Designing a minibinder for a Streptomyces lectin domain

The target is a ricin-type beta-trefoil lectin domain protein from Streptomyces.

Target sequence: MALALVSLMFLSPSPAQAVTYVELRNDGTLKCLAIPHSDDSFGVAAVQWTCNDNDDQRWELRSKDQGDNEVWLVNKETQRCLGASNDKGVVTFQYSCGSGSEFLWIYDSIGRLRHPYGDWCLAVPNSSTASGVEPTLWTCTLNQDQQWS

Starting binder: MDEVEAELEIEYDPERGKVRFAFLIRRDGKVRIGPLEVEAEEIENGEITPEEVLEVFESVSDPEEFEEVAEEFREELEEFFEEFLEEEEEEE

Here is the predicted structure of the unmutated complex.
């Protein structure tokens, strides 16, 4: 009679890791990165918005690979990834999370969201403080309108 | 101008009665997105067909890039429309 039941009872699957969602507030404008109106349509551009507790202002920085500094930005409300065409001056878009470099970001040591393929940073145009302004890819600088914390 | 990559997304939202189509065409890090949302009833009634979805995609695309991917999109759309219409018949 085999009595191997005890060892099976100790092999529990690992519990699911809790996903950490964070606010990304622009240091220059004090507005928060959001998907406007919780709109889960493909192609919706992110905006800056008055910071609040809505899930459309919460983001997971999901690592692409362990030990890699490249992340997807996943919106808590829409569960879509933020991407941008690799061009200066473009707005972002949300889409299904995918392998393309347009969805990869580096959140650097001073809080910039760097788009690594073209070496652009997510910035608020003209440092505008208005809600609804769409951040764009721009030449990376030390301006606070490119820093998100 | 080398390789063009493409993705097609199709989502059916039965609670709202909508079908969402979106394409993503990528070349050299440059990306174009073309979303389209239609009423599911328009598909059921034959008012929207795979070719009409393709015409919308073509109208907002770079012609050379779209030409490279159009047949692949057509095949995926035709497969979805066939499956969608078959399921609606079973529910009647």
């Amino acid at each position: 009679m085999a009595l191997a039941l005890v060892s099976l009872m100790f092999l529990s699957p690992s519990p699911a890791q809790a996903v950490t969602y964070v606010e990304l507030r622009n240091d220059g404008t004090l507005k928060c990165l959001a998907i406007p109106h919780s709109d889960d349509s493909f192609g919706v551009a992110a905006v800056q918005w008055t910071c609040n507790d809505n899930d459309d202002q919460r983001w997971e920085l999901r690592s692409k690979d362990q030990g890699d500094n490249e992340v997807w930005l996943v919106n808590k409300e829409t569960q879509r990834c933020l991407g941008a065409s690799n061009d200066k001056g473009v707005v972002t878009f949300q889409y299904s999370c995918g392998s393309g470099s347009e969805f990869l970001w580096i959140y650097d040591s001073i809080g910039r969201l760097r788009h690594p393929y073209g070496d652009w940073c997510l910035a608020v145009p003209n440092s505008s403080t208005a809600s609804g302004v769409e951040p764009t890819l721009w030449t990376c600088t030390l301006n606070q309108d490119q820093q998100w914390s | 101008m080398d390789e063009v990559e493409a993705e097609l997304e199709i989502e059916y939202d039965p609670e709202r009665g909508k079908v969402r189509f979106a394409f993503l065409i990528r070349r050299d890090g440059k990306v174009r997105i073309g979303p389209l949302e239609v009423e599911a009833e328009e598909i059921e009634n034959g008012e929207i067909t795979p070719e009409e979805v393709l015409e919308v995609f073509e109208s907002v695309s770079d012609p050379e890039e779209f030409e490279e991917v159009a047949e692949e999109f057509r095949e995926e759309l035709e497969e979805f429309f066939e499956e969608f219409l078959e399921e609606e018949e079973e529910e009647e």

All structures and binding effects described here are computed predictions, not measurements.

1. Problem: State how glutamate in place of the binder's Leu8, with lysine in place of Arg26, alters the interaction. Solution: The predicted interaction is greatly diminished, so the starting binder remains the parent sequence. Arg26 originally forms a salt bridge with target Glu102, while Leu8 grazes target Tyr95. The variant cannot be placed reliably, so contacts cannot show which mutation is responsible.

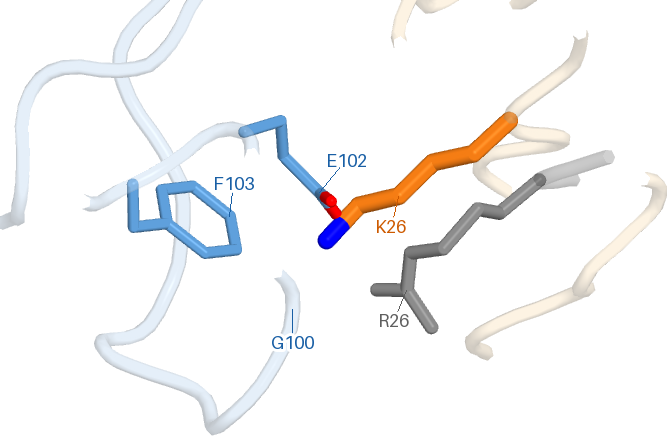
Lysine (orange) in place of Arg26 (gray), overlaid on the earlier pose near target Glu102 and Phe103 (blue). Only one of the repeated predictions is pictured each time, with dashes for its possible hydrogen bonds; the text follows the consensus of the predictions, so the two can differ.

2. Problem: With glycine in place of Ala22 and methionine in place of Phe23, would the binder hold on more firmly? Solution: Yes, more firmly in the model, and both mutations enter the parent sequence. In the second strand, position 22 loses its packing against target Phe42 and Tyr95 but keeps its backbone hydrogen bond to the tyrosine. Position 23 still only brushes that ring. These contacts leave the gain unexplained.

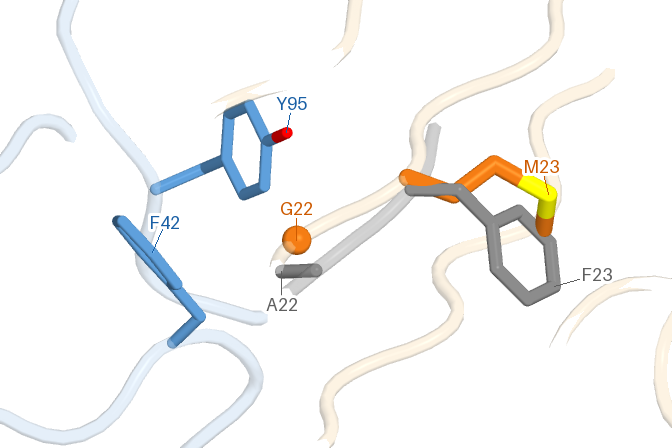
Glycine in place of Ala22 and methionine in place of Phe23, beside target Phe42 and Tyr95.

3. Problem: Is a variant with glycine in place of Pro35 and threonine in place of Glu37 going to bind worse? Solution: No, it is predicted to bind far better, and both mutations are kept. In the third strand, Gly35 largely gives up proline's contact with target Phe42, and Thr37 gains a hydrogen bond to target Ser41. Binder Arg20 now rests against target Asp40, and the backbone of binder Met23 bonds to target Tyr95. Removing a negative charge near that aspartate may help, though neither mutation is tested alone.

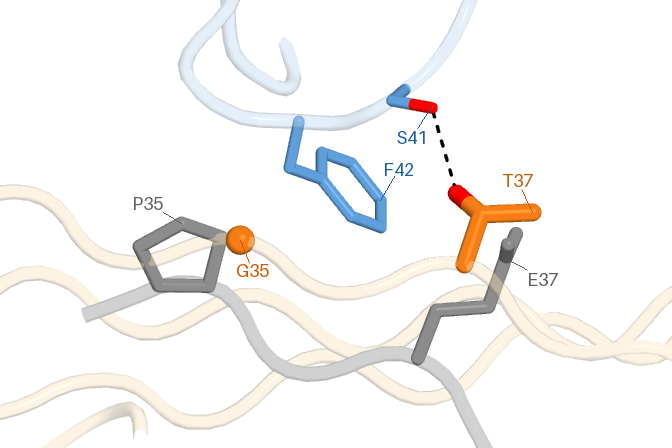
Glycine in place of Pro35 and threonine in place of Glu37, beside target Ser41 and Phe42.

4. Problem: State how lysine in place of Arg20, with leucine in place of Gly22, alters the interaction. Solution: The modelled interaction is greatly diminished, and the parent sequence stands. Previously, Arg20 pairs with target Asp40 and the Gly22 backbone bonds to target Tyr95; afterward, no dependable arrangement emerges. A bulky leucine might obstruct that close backbone approach.

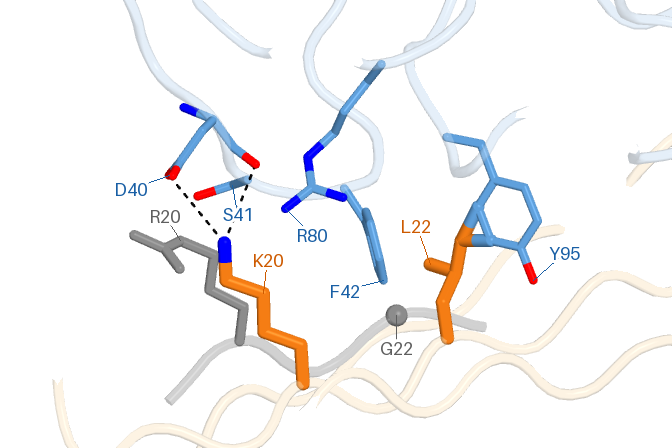
Lysine in place of Arg20 and leucine in place of Gly22, near target Asp40, Phe42 and Tyr95.

5. Problem: Would threonine in place of Glu9 and alanine in place of Gly35 give a firmer hold? Solution: No, the predicted hold is weaker, and neither is kept. Thr9, in the first strand, still meets target Phe42 and Tyr95 and adds a hydrogen bond to the latter. Ala35 presses against target Phe42, as proline once did, while binder Arg20 loses its packing with target Asp40. Added bulk at position 35 may disturb this patch.

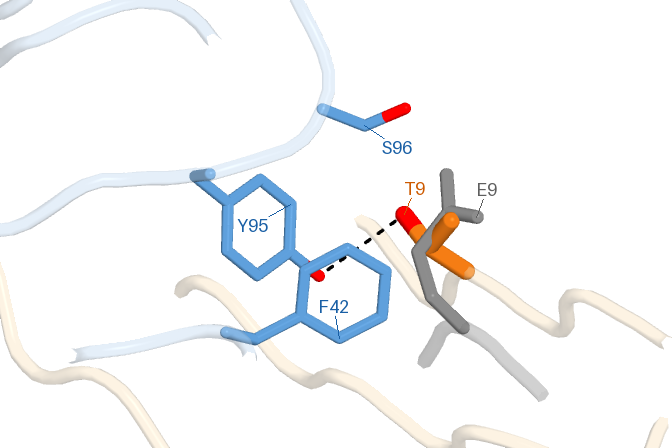
Threonine in place of Glu9, near target Phe42, Tyr95 and Ser96.

6. Problem: Will glutamine in place of Glu9, lysine in place of Arg20 and alanine in place of Ser61 make binding worse? Solution: No, predicted binding is about equal, and the parent sequence stays. Gln9 adds contact with target Ser96, Lys20 preserves the salt bridge to target Asp40, and binder loop position 61 has no lasting target contact either way. This tolerance of lysine points toward Leu22 as the trouble in round 4.

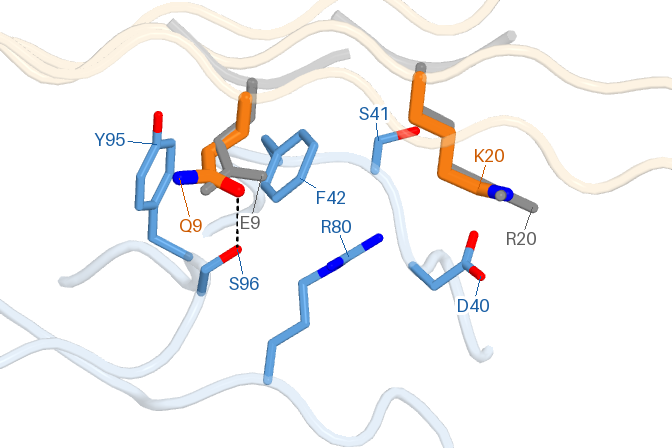
Lysine in place of Arg20 and glutamine in place of Glu9, near target Asp40, Phe42 and Ser96.

7. Problem: State the effect of lysine in place of Arg20 with asparagine in place of Gly29. Solution: The computed interaction is essentially unaltered, and neither is adopted. Lys20 again pairs with target Asp40. Where the loop glycine only skims the target, Asn29 lies against target Asn86, bonds to it backbone to backbone, and hydrogen-bonds to target Ser101. The extra contacts bring no evident benefit.

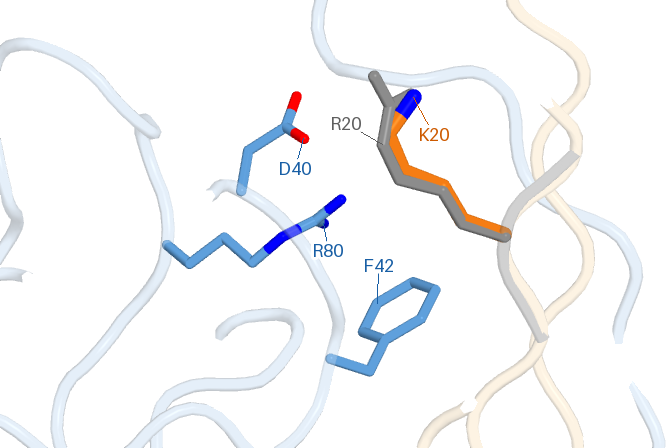
Lysine in place of Arg20, with the old binder overlaid on the new pose, near target Asp40, Phe42 and Arg80.

8. Problem: With tyrosine in place of Leu24 and isoleucine in place of Lys30, would the binder hold on more firmly? Solution: No, less firmly by prediction, so both are dropped. Tyr24 retains leucine's contacts with target Tyr95 and Phe103 and adds a hydrogen bond to target Glu102. Ile30 forfeits lysine's salt bridge to target Asp87 and its hydrogen bond to the backbone of target Asn86. Those losses plausibly outweigh the new bond, though the larger ring could also contribute.

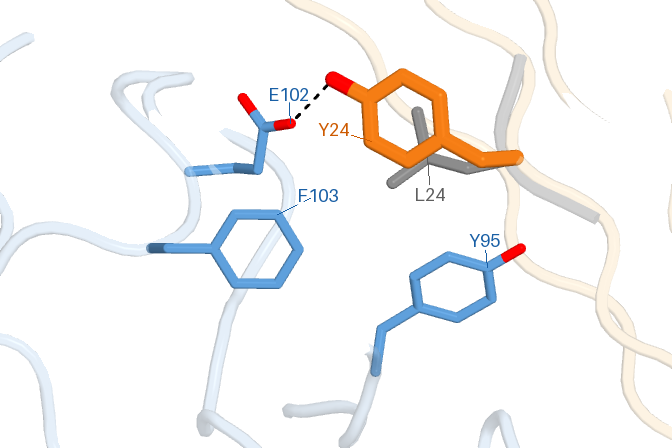
Tyrosine in place of Leu24, near target Tyr95, Glu102 and Phe103.

9. Problem: Is a variant with tyrosine in place of Glu11 and serine in place of Lys30 going to bind worse? Solution: Yes, worse in the model, and the parent sequence stands. Tyr11 stays against target Phe42 but loses the salt bridge to target Arg80. Ser30 offers target Asp87 a hydrogen bond instead of an opposite charge. Either lost charge pair could explain the decline.

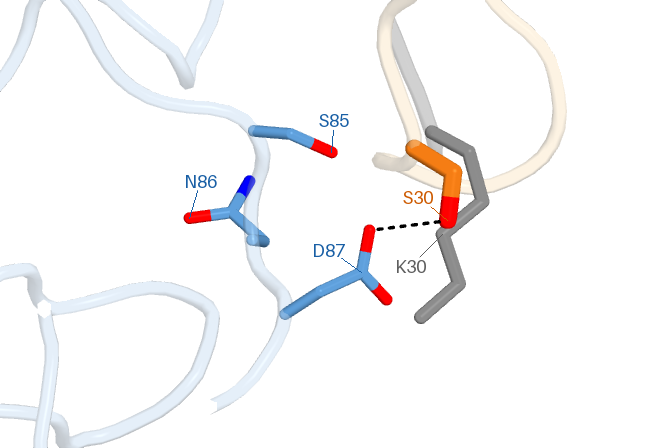
Serine in place of Lys30, near target Ser85, Asn86 and Asp87.

10. Problem: State how glutamine in place of Glu9, with methionine in place of Arg20, alters the interaction. Solution: The predicted interaction is about the same, and neither is kept. Gln9 touches the same target rings as glutamate. Met20 still lies against target Asp40 and Phe42, losing both the salt bridge and arginine's unfavorable proximity to target Arg80. These electrostatic effects may offset each other.

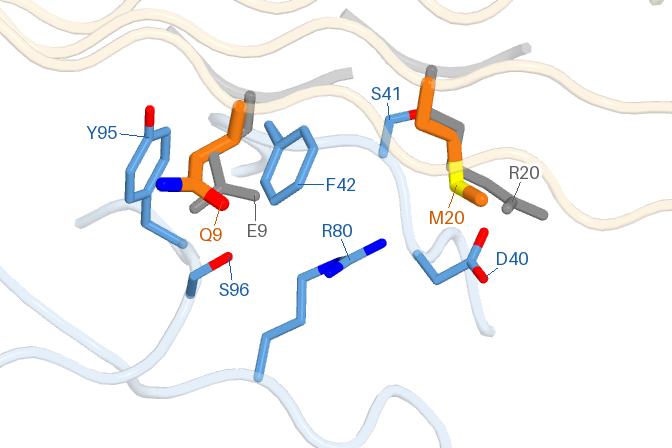
Methionine in place of Arg20 and glutamine in place of Glu9, near target Asp40, Phe42, Arg80 and Tyr95.

11. Problem: Would aspartate in place of Glu7 and valine in place of both Leu24 and Ile33 give a firmer hold? Solution: No, the expected hold is about as firm, leaving the parent sequence unchanged. Asp7 turns a glancing contact with target Tyr95 into a hydrogen bond. Val33 keeps target Phe93 and adds target Gly43 and Tyr95, but the shorter Val24 no longer reaches target Phe103. Gains and losses may cancel.

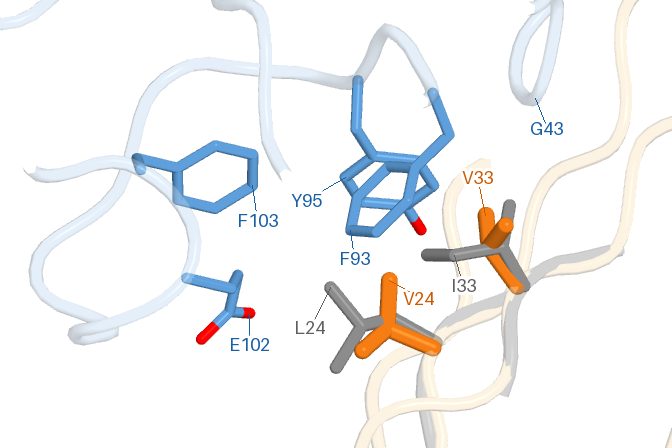
Valine in place of both Ile33 and Leu24, near target Phe93, Tyr95 and Phe103.

12. Problem: Will alanine in place of Glu9, glutamate in place of Thr37 and leucine in place of Ala70 make binding worse? Solution: Yes, predicted binding is far worse, and all are discarded. Ala9 still contacts target Phe42 and Tyr95, and binder position 70, in a helix, remains without a stable target contact. Glu37 loses the hydrogen bond to target Ser41 and puts negative charge beside target Asp40. Repulsion there would fit round 3, although this mutation is not isolated.

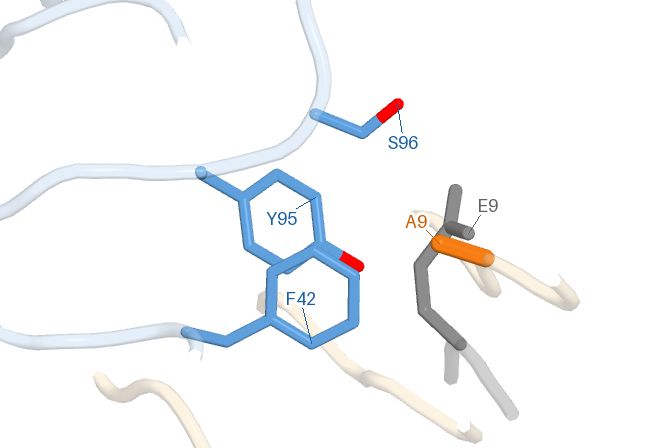
Alanine in place of Glu9, near target Phe42, Tyr95 and Ser96.

13. Problem: State the effect of lysine in place of Leu8 with leucine in place of Met23. Solution: The modelled interaction is essentially unaltered, and the parent sequence stays. Position 8 still grazes target Tyr95, and position 23 still bonds to it through the backbone, which may explain why these side-chain swaps matter little.

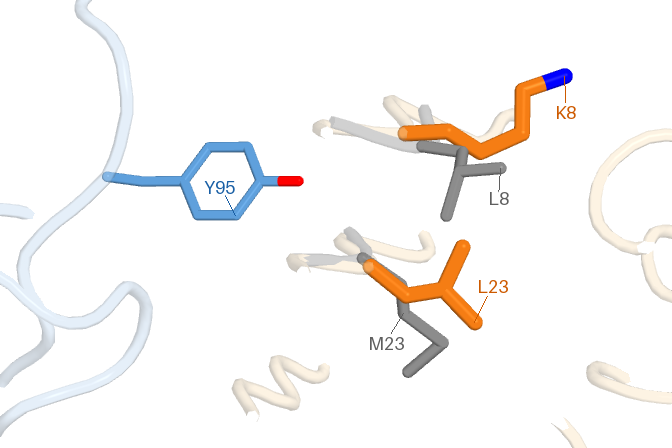
Leucine in place of Met23 and lysine in place of Leu8, near target Tyr95.

14. Problem: With aspartate in place of Glu7, glutamine in place of Glu9 and valine in place of Ile33, would the binder hold on more firmly? Solution: Yes, more firmly by prediction, and all join the parent sequence. Unlike glutamate, Asp7 nestles against target Tyr95, hydrogen-bonding through both side chain and backbone. Gln9 gains a hydrogen bond to target Ser96, and Val33 adds contact with target Tyr95, though binder Met23 loses its bond there. Each mutation appears earlier in a neutral round, so the benefit may depend on combining them or on retaining binder Leu24.

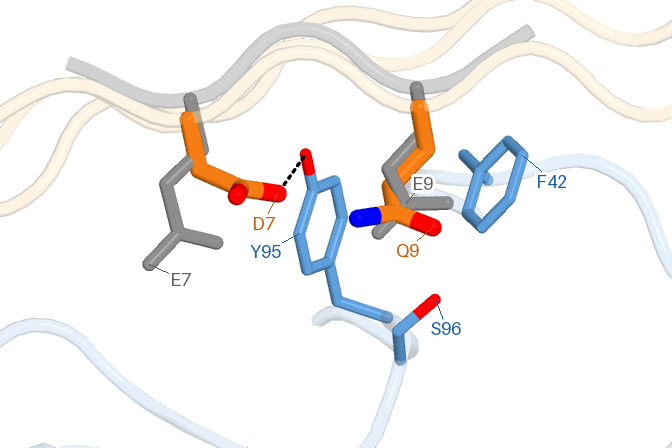
Glutamine in place of Glu9 and aspartate in place of Glu7, near target Phe42, Tyr95 and Ser96.

15. Problem: Is a variant with glutamine in place of Val33 and tryptophan in place of Gly34 going to bind worse? Solution: Yes, far worse in the model, and neither is kept. Gln33 retains target Phe93 but loses target Tyr95, while Trp34 finds no consistent partner where glycine brushed target Phe42. Binder Asp7 also loses its packing, and binder Gly29 its backbone bond to target Asn86. A polar amide may suit the aromatic patch poorly, or tryptophan may distort the strand.

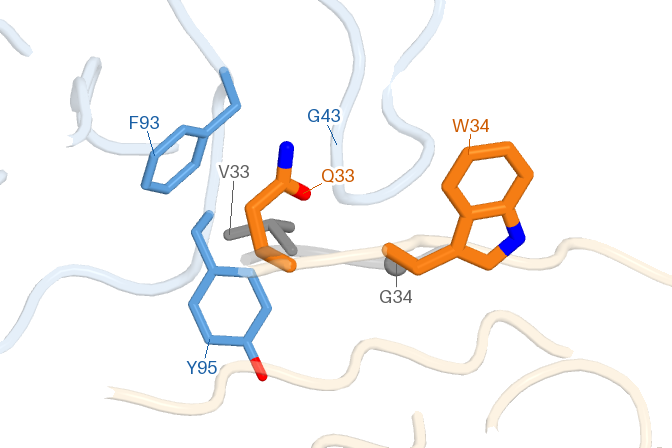
Glutamine in place of Val33 and tryptophan in place of Gly34, near target Gly43, Phe93 and Tyr95.

The best design comes from round 14, carries the mutations of rounds 2, 3 and 14, and is predicted to bind far better than the start: MDEVEADLQIEYDPERGKVRFGMLIRRDGKVRVGGLTVEAEEIENGEITPEEVLEVFESVSDPEEFEEVAEEFREELEEFFEEFLEEEEEEE

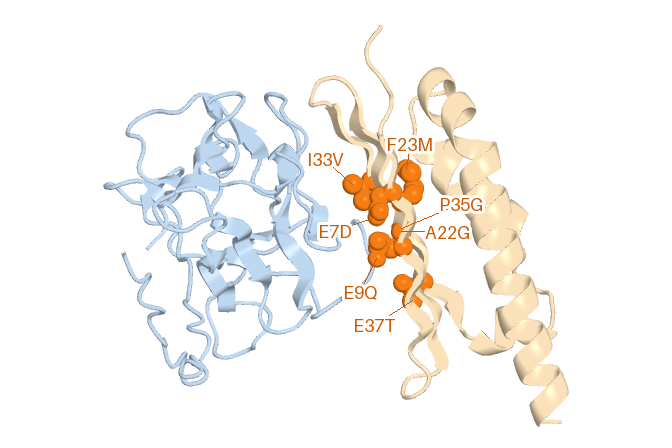
The final complex, with the target pale blue, the binder pale orange and side chains that differ from the start as orange spheres.

The predictions favor binder strands that cover the target's aromatic Phe42, Phe93, Tyr95 and Phe103. Binder Leu24, Val31 and Val33 supply moderately sized hydrophobic side chains, while binder Asp7, Gln9 and Thr37 hydrogen-bond to target Tyr95, Ser96 and Ser41, respectively. Around them, binder Glu11, Arg26 and Lys30 complement the charges of target Arg80, Glu102 and Asp87. Binder position 20 accepts a long side chain, either positive or neutral.

Because the mutations come in groups, individual preferences remain inferences. On the binder, the predictions favor keeping glycine at positions 22, 34 and 35, preserving the charges at 11 and 30, and avoiding both a polar residue at 33 and an acidic one at 37.